# Side-chain edits in a minibinder against a DUF3768 protein

The target was a DUF3768 domain-containing protein from Sphingomonadaceae, possibly a single domain of it. Its site posed a mixed chemical problem: phenylalanines and leucines lay close to positively charged arginines and a loop with exposed backbone. A binder had to cover nonpolar surface while leaving polar groups with partners or access to water.

Target sequence: MSGPCRGAGARKPVAGLLLCRFDPAGAQTCCAPARRSLLKDPDRRGLSKNTGSYIMPDQNASPAPASDRIATIARLNDALRQNLTLPGHNRVVMTIGVQELIGDVSLFRNFHAQAELLRTIRDYDDFGPDVDPHGERDFGRFEFRGAALYWKIDYYDRTLDFGSPDPADSQVTTRVLTILLTSEY

Starting 94-residue minibinder: MFISFNDLSEEMREVVAEAIADLKRILRELGLPVSIDVYPVGASENGSLIVYVITDDDTDEFLIIVDEEDGKYSYSIYRIVDDKLELLFERAVE

Predicted structure:
């Protein structure tokens, strides 16, 4: 038997969960999670896009109009943003500053805080032309827990070595969605 | 620290899918919404997993704990009520 986190209690206690060896017997007091939808901040998108990460397709204009290509990019970005817990070949990254804002996920109430954060990003819809001028739906600013955050999507090739050769083609692109504090940008 | 389902083995993902199917059956029996969001929120070095579940209307919360011992999986499904866990269902998986 391996450590002090094993439940030696009278039965399987489950309140106040600990992330130690997945023994719920050490559960501690948890606050009821508050259900809040955070108001969206209509601030402009962040300081820069990483547009240097992909190959410019301007040399061959024949296959589709630029708006169809942009709409495809936006749909692929939406698919990742709306499915953060199962990104497939894509990646989701949460900075240490954001993790500190959520708190120790071994505590019950912090499970709900992480779920609220991810739902806020899933439901993000402030893509007006002032904040999403390129129409790619690849960046957003929002408030959560009194802090200003960004989410952003960068396009890489499938080995994450270089920018994507074609962000409209999911077979050659790995999308990386990063959740970060605005102060970490 | 951020855990997604990509971080789970194929076997663990299959066990979670079984647990979710059982939870959805329980939700139907209780007359609760079956549209849910599922979040893997913890893992230990022993491969045990904590999965947090919330209904789309944000009114009901559940916890699924998946344990592994000697290559055998089991899971317990709890309802979270007033910061306490009420066991709804548990099952040993081959």
């Amino acid at each position: 038997m391996s450590g002090p986190c094993r439940g030696a209690g009278a039965r399987k206690p489950v309140a106040g969960l600990l992330l130690c060896r997945f023994d719920p017997a050490g559960a501690q007091t948890c606050c009821a999670p508050a259900r809040r939808s955070l108001l969206k901040d209509p601030d402009r998108r962040g300081l820069s896009k990483n547009t240097g990460s992909y190959i410019m397709p301007d040399q061959n204009a024949s296959p589709a109009p630029a708006s169809d290509r942009i709409a495809t990019i936006a749909r692929l970005n939406d698919a990742l943003r709306q499915n953060l817990t199962l990104p497939g070949h894509n990646r989701v990254v949460m900075t240490i500053g954001v993790q500190e804002l959520i708190g120790d996920v071994s505590l019950f109430r912090n499970f709900h805080a992480q779920a609220e954060l991810l739902r806020t990003i899933r439901d993000y819809d402030d893509f007006g032309p002032d904040v999403d001028p390129h129409g790619e739906r690849d960046f957003g600013r929002f408030e959560f827990r009194g802090a200003a955050l960004y989410w952003k999507i960068d396009y890489y090739d499938r080995t994450l070595d270089f920018g994507s050769p074609d962000p409209a083609d999911s077979q050659v692109t790995t999308r990386v969605l990063t959740i970060l504090l605005t102060s970490e940008y | 620290m951020f855990i997604s389902f990509n971080d789970l083995s194929e076997e663990m993902r299959e066990v979670v899918a079984e647990a979710i199917a059982d939870l959805k059956r329980i939700l139907r029996e209780l007359g609760l919404p079956v549209s849910i969001d599922v979040y893997p929120v913890g893992a230990s070095e022993n491969g045990s997993l904590i999965v947090y579940v919330i209904t789309d209307d944000d009114t009901d919360e559940f916890l699924i704990i998946v344990d592994e011992e000697d290559g055998k999986y089991s899971y317990s499904i709890y309802r979270i009520v007033d910061d306490k866990l009420e066991l709804l269902f548990e099952r040993a998986v081959e």

All structures and effects were computed, and none was measured by experiment. Every edit was in the binder, and each mutant was compared with the parent sequence, the best design up to that point.

## The binder's sheet and flanking loops

Once Ser44 to Asp and Asp83 to Gly were introduced, the predicted interaction persisted essentially unaltered. Position 44, in the first strand, had no steady target contact in either form, and loop position 83 only grazed target Phe108 before and after. The pose shifted, but neither side chain seemed to contribute much. The parent sequence stayed.

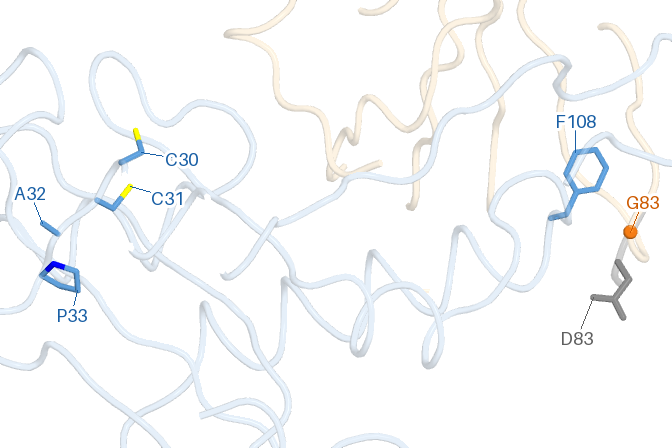
Asp83 to Gly near target Phe108 and Cys30 to Pro33, with the old side chain gray, the new one orange and target residues blue. Throughout, dashed lines are the polar contacts of just the one model drawn; the description keeps to bonds found in a majority of the models.

Val38 to Ile with Leu63 to Gln, against the parent sequence, gave far weaker predicted binding and no reliable pose. Val38 had only brushed target Thr85, whereas Leu63, in the third strand, had packed against target Phe108 and Phe111. A polar amide probably suited those rings poorly, although the pair of edits could not be separated. Both were dropped.

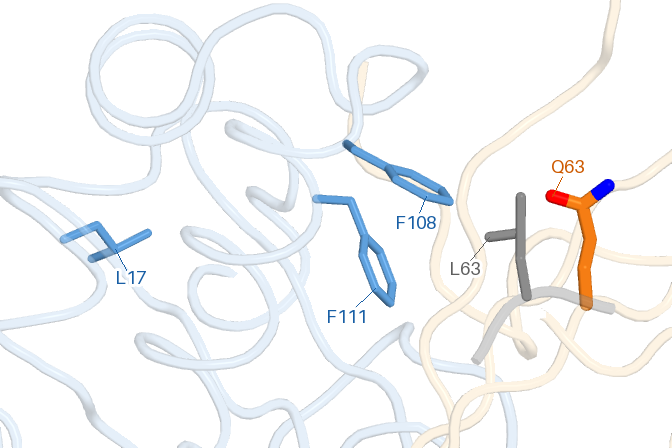
Leu63 to Gln, with target Leu17, Phe108 and Phe111.

In the mutant with Phe2 to Tyr and Tyr78 to Glu, modelled binding was about as strong as in the parent sequence. Tyr2, in the N-terminal loop, kept the ring's packing on target Val92, Met94 and Leu118 and added a hydrogen bond to the backbone of target Leu84. Strand position 78 lost a faint contact with target Val14. The pose shifted without net gain, and neither edit was kept.

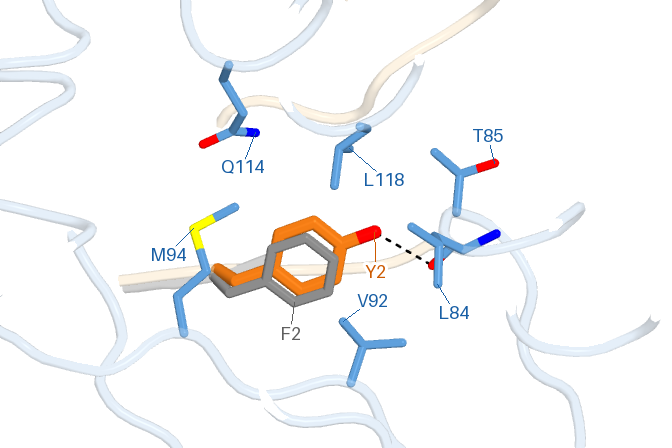
Phe2 to Tyr, with target Leu84, Thr85, Val92, Met94, Gln114 and Leu118.

The mutant carrying Phe5 to Tyr and Asp37 to Asn was predicted to bind far worse than the parent sequence, and could not be placed confidently. Phe5 had packed on target Thr85 and formed a backbone-to-backbone hydrogen bond with it. Asp37, in the first strand, had made salt bridges with target Arg119 and Arg122, which a neutral amide cannot do. The lost charge, the added hydroxyl or both may have been responsible, and the mutant was discarded.

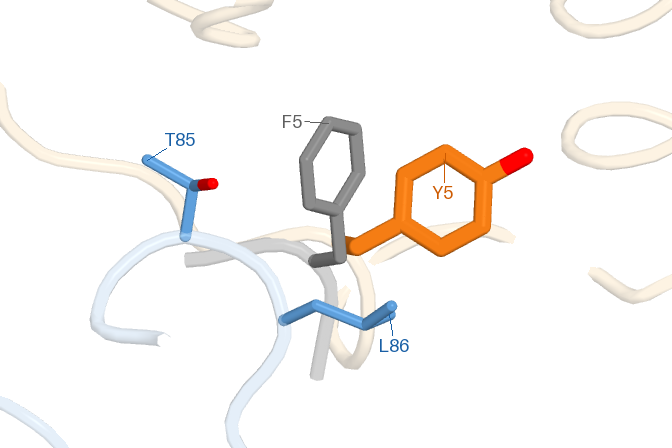
Phe5 to Tyr, with target Thr85 and Leu86.

## The face against the target's helical surface

Taken together, Tyr39 to Asn and Thr59 to Ile appeared to disfavor binding in the model. Tyr39, in the first strand, had spanned target Thr85, Ala115 and Leu118, but the smaller Asn reached only Ala115. Loop position 59 had no steady contact either way. The shifted pose gained a backbone hydrogen bond from binder Asp56 to target Arg119, apparently too little to offset the lost packing. The parent sequence stood.

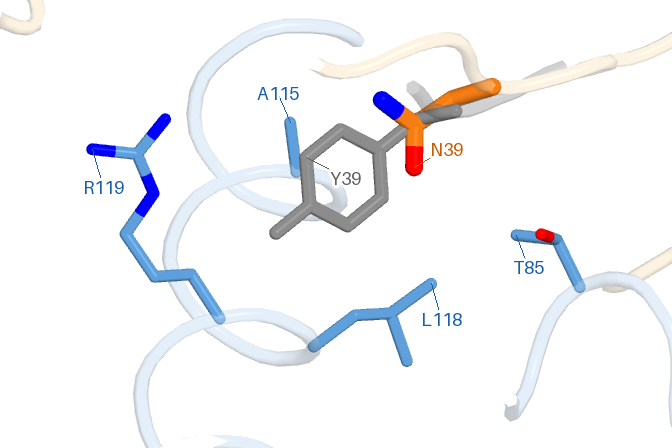
Tyr39 to Asn, with target Thr85, Ala115, Leu118 and Arg119.

Once Ile50 to Leu and Tyr52 to Ile were introduced, the predicted interaction weakened greatly, leaving no trustworthy pose. Both positions lay in the second strand, where Ile50 had rested on target Phe111 and Tyr52 had covered target Phe111, His112 and Ala115. A short, branched side chain probably could not replace that broad ring. The pair was set aside.

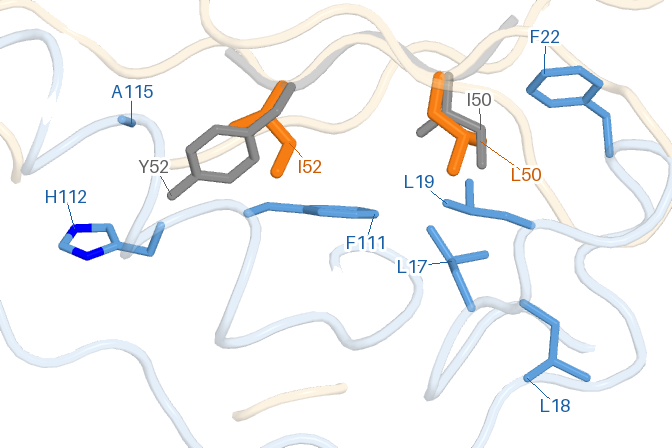
Tyr52 to Ile and Ile50 to Leu laid onto the earlier pose, with target Leu17, Leu18, Leu19, Phe22, Phe111, His112 and Ala115.

Ser76 to Asn with Leu85 to Tyr, against the parent sequence, gave weaker computed binding. Strand position 76 lost a marginal contact with target Lys12. Binder Tyr85, in the fifth strand, packed on target Phe108 as Leu had, but the binder adopted a different pose. The larger ring may have forced that move, though the contacts did not establish a cause. Neither edit was retained.

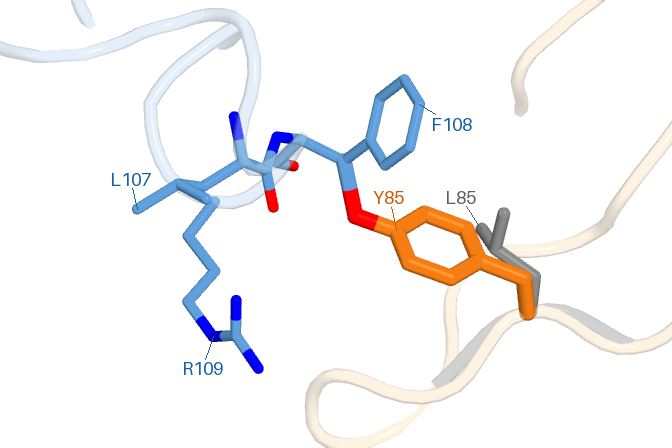
Leu85 to Tyr, with the old binder laid onto the new pose and target Leu107, Phe108 and Arg109 drawn.

In the mutant with the loop edits Asp58 to Met and Asp83 to Leu, predicted binding roughly matched the parent sequence. Asp58 had hydrogen-bonded to target His112 and formed a salt bridge with target Arg119; Met instead packed along both, plus target Ala115 and Glu116. Leu83 rested on target Arg109, and the shifted pose gave binder Asp56 a backbone hydrogen bond to target Arg119. The new contacts plausibly balanced the lost ones, and the parent sequence stayed.

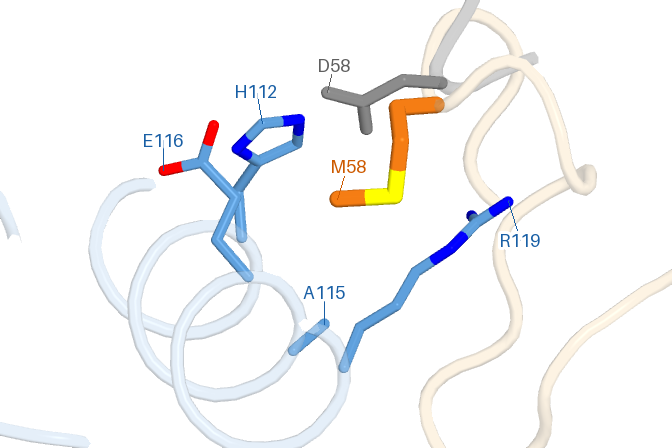
Asp58 to Met, with the old binder laid onto the new pose and target His112, Ala115, Glu116 and Arg119 drawn.

The mutant carrying Thr59 to Trp and Leu63 to Tyr was predicted to bind far worse, with no dependable pose. Thr59 had made no steady contact, while Leu63 had fitted against target Phe108 and Phe111. Tyrosine's bulk or hydroxyl may have disturbed that fit, but the large tryptophan could also have interfered. Both were discarded.

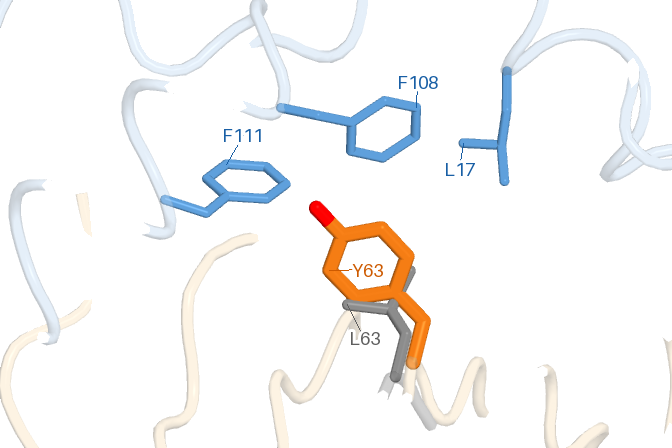
Leu63 to Tyr, with target Leu17, Phe108 and Phe111.

Taken together, Asp83 to Gly and Leu85 to Pro appeared neutral for modelled binding. Gly83 still grazed target Phe108, while binder Pro85 lost the leucine's packing on that ring as the pose shifted. That contact therefore seemed dispensable here. The parent sequence was unchanged.

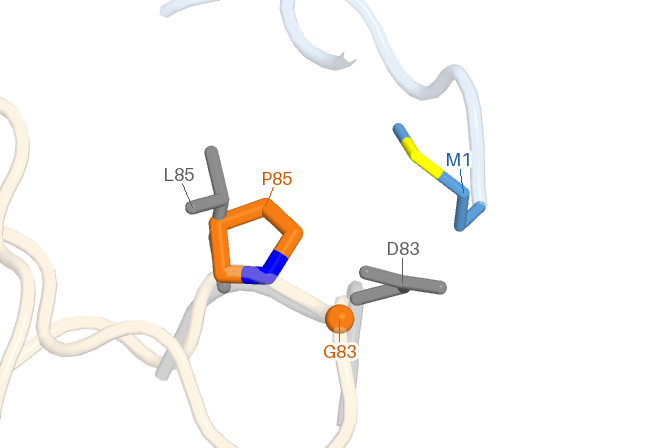
Asp83 to Gly and Leu85 to Pro, with the old binder laid onto the new pose and target Met1 drawn.

## The N-terminal loop and the neighboring strands

Once Ser4 to Thr and Ile50 to Leu were introduced, the predicted interaction strengthened. Loop residue Thr4 packed on target Thr85 and Pro87, as Ser had, with an extra methyl group that may have suited the proline ring. Leu50 loosened its contact with target Phe111, and in the shifted pose binder Phe2 also reached target Gln114. Neither edit could take sole credit, but the tolerance of Leu50 pointed to Tyr52 to Ile as the likelier cause of the earlier loss. This mutant became the parent sequence.

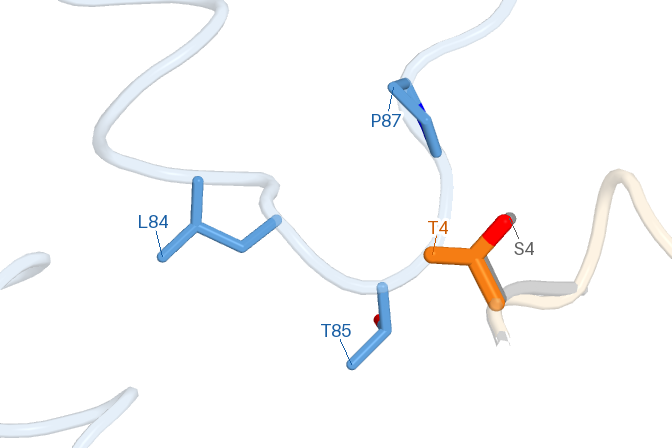
Ser4 to Thr, with the old binder laid onto the new pose and target Leu84, Thr85 and Pro87 drawn.

Pro40 to Ala with Asn46 to Glu, against the new parent sequence, gave weaker predicted binding. Strand position 40 moved from target Thr85 to target Phe111 and Ala115, and loop position 46, previously free, brushed target Ser106. Binder Val38 gained a backbone hydrogen bond to target Thr85, and binder Tyr39 engaged target Arg122. However, binder Met1 lost its backbone hydrogen bond to target Gln99, Asn6 its packing on target Gly88, and Asp37 its salt bridge with target Arg119. The rigid proline may have helped hold the original alignment. Both edits were dropped.

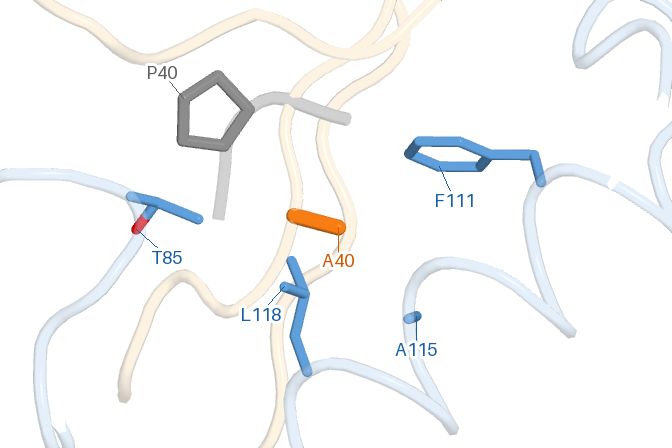
Pro40 to Ala, with the old binder laid onto the new pose and target Thr85, Phe111, Ala115 and Leu118 drawn.

In the mutant with Phe5 to Leu and Asp83 to Ile, computed binding was far weaker than in the parent sequence. As the pose shifted, Leu5 kept the backbone hydrogen bond to target Thr85 and the packing on target Leu86, but no longer packed on Thr85. Ile83 only skimmed target Phe108, as Asp had. Since position 83 had already tolerated Gly and Leu, losing the ring at position 5 seemed the likelier cause. The parent sequence stood.

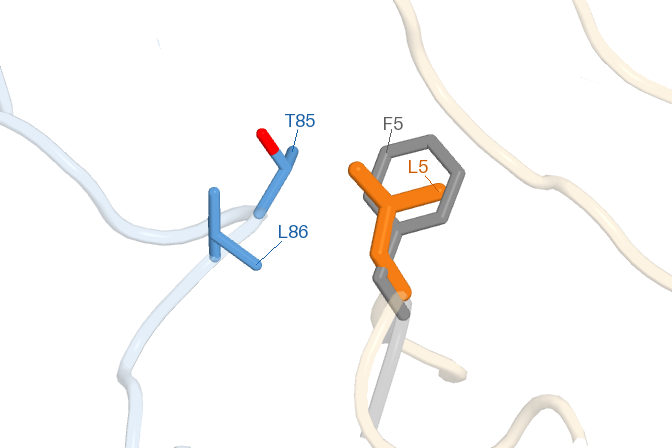
Phe5 to Leu, with the old binder laid onto the new pose and target Thr85 and Leu86 drawn.

The mutant carrying Asn6 to Asp and Leu50 to His was predicted to bind worse than the parent sequence. Loop residue Asp6 still hydrogen-bonded to the backbone of target Gly88 but lost the packing on target Pro87. His50 packed more fully on target Phe111, while the shifted pose cost binder Met1 its bond to target Gln99. Placing charge against the target loop, or a polar ring against phenylalanine, may have been costly. Neither edit was kept.

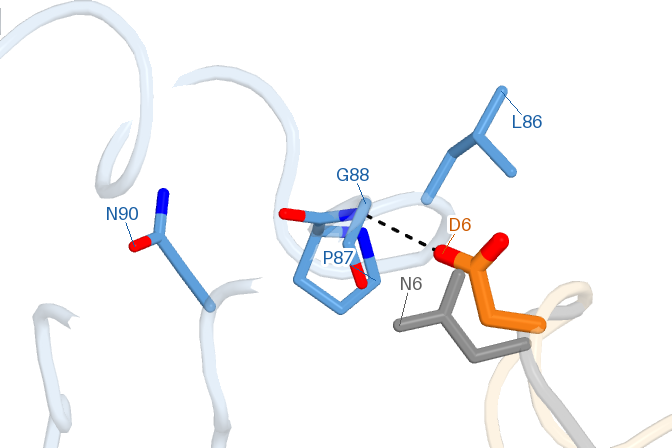
Asn6 to Asp, with target Leu86, Pro87, Gly88 and Asn90.

Taken together, Tyr39 to Ile and Leu63 to Met appeared to disfavor binding strongly in the model. Tyr39 had covered target Thr85, Ala115, Leu118 and Arg119; in the shifted pose, Ile retained only Leu118. Met63 kept target Phe111 and added Phe108. As with Asn39, lost ring coverage offered a likely explanation, although Met63 could not be cleared. The mutant was discarded.

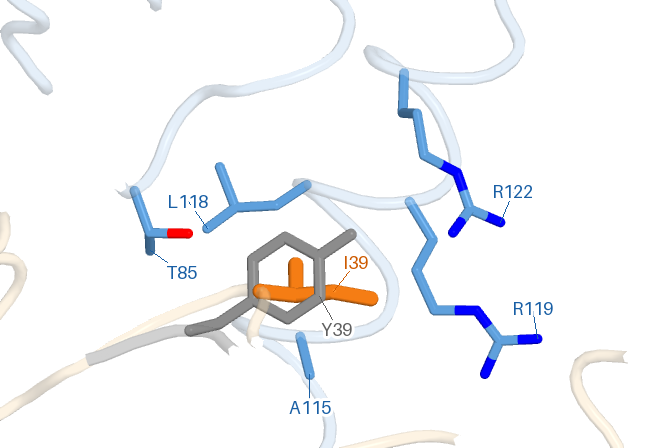
Tyr39 to Ile, with the old binder laid onto the new pose and target Thr85, Ala115, Leu118, Arg119 and Arg122 drawn.

Once Ala43 to Ile and Ser44 to Thr were introduced, the predicted interaction strengthened. Ala43 had grazed target Leu17, and neither new side chain contacted the target steadily, so direct contacts did not explain the gain. Both are beta-branched and may have steadied the first strand. The pose shifted, and binder Thr55 regained a backbone hydrogen bond to target Arg119 seen in the starting design. Both edits were carried forward.

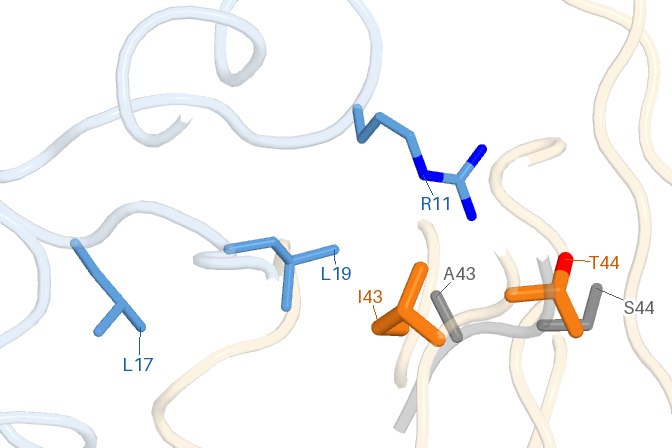
Ala43 to Ile and Ser44 to Thr, with target Arg11, Leu17 and Leu19.

## What this target wants from a binder

The best design combined Ser4 to Thr, Ala43 to Ile, Ser44 to Thr and Ile50 to Leu. It had a confidently modelled interface and was predicted to bind far better than the start.

Final sequence: MFITFNDLSEEMREVVAEAIADLKRILRELGLPVSIDVYPVGITENGSLLVYVITDDDTDEFLIIVDEEDGKYSYSIYRIVDDKLELLFERAVE

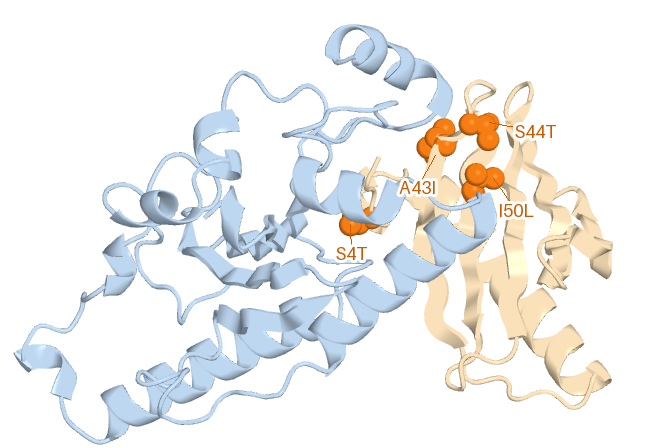
The final complex, with the target pale blue, the binder pale orange and side chains that differ from the start as orange spheres.

Because edits came in pairs, preferences at single positions remained inferences. The predictions favored broad aromatic side chains: Phe or Tyr at binder position 2 over target Val92, Met94 and Leu118, Phe5 against the target's Thr85 loop, and Tyr39 and Tyr52 across the helical surface around target Ala115. They also favored Leu63 against target Phe111, a negative Asp37 facing target Arg119 and Arg122, and Thr4, neutral Asn6 and Pro40 along the target loop, with Leu50 and beta-branched residues at 43 and 44 in support.

Binder positions 58, 78 and 83 tolerated change. The predictions argued against shrinking the rings at 5, 39 or 52, neutralizing Asp37, replacing Leu63 or putting tyrosine at binder position 85. Added contacts brought no predicted benefit in the mutants that gave up these features.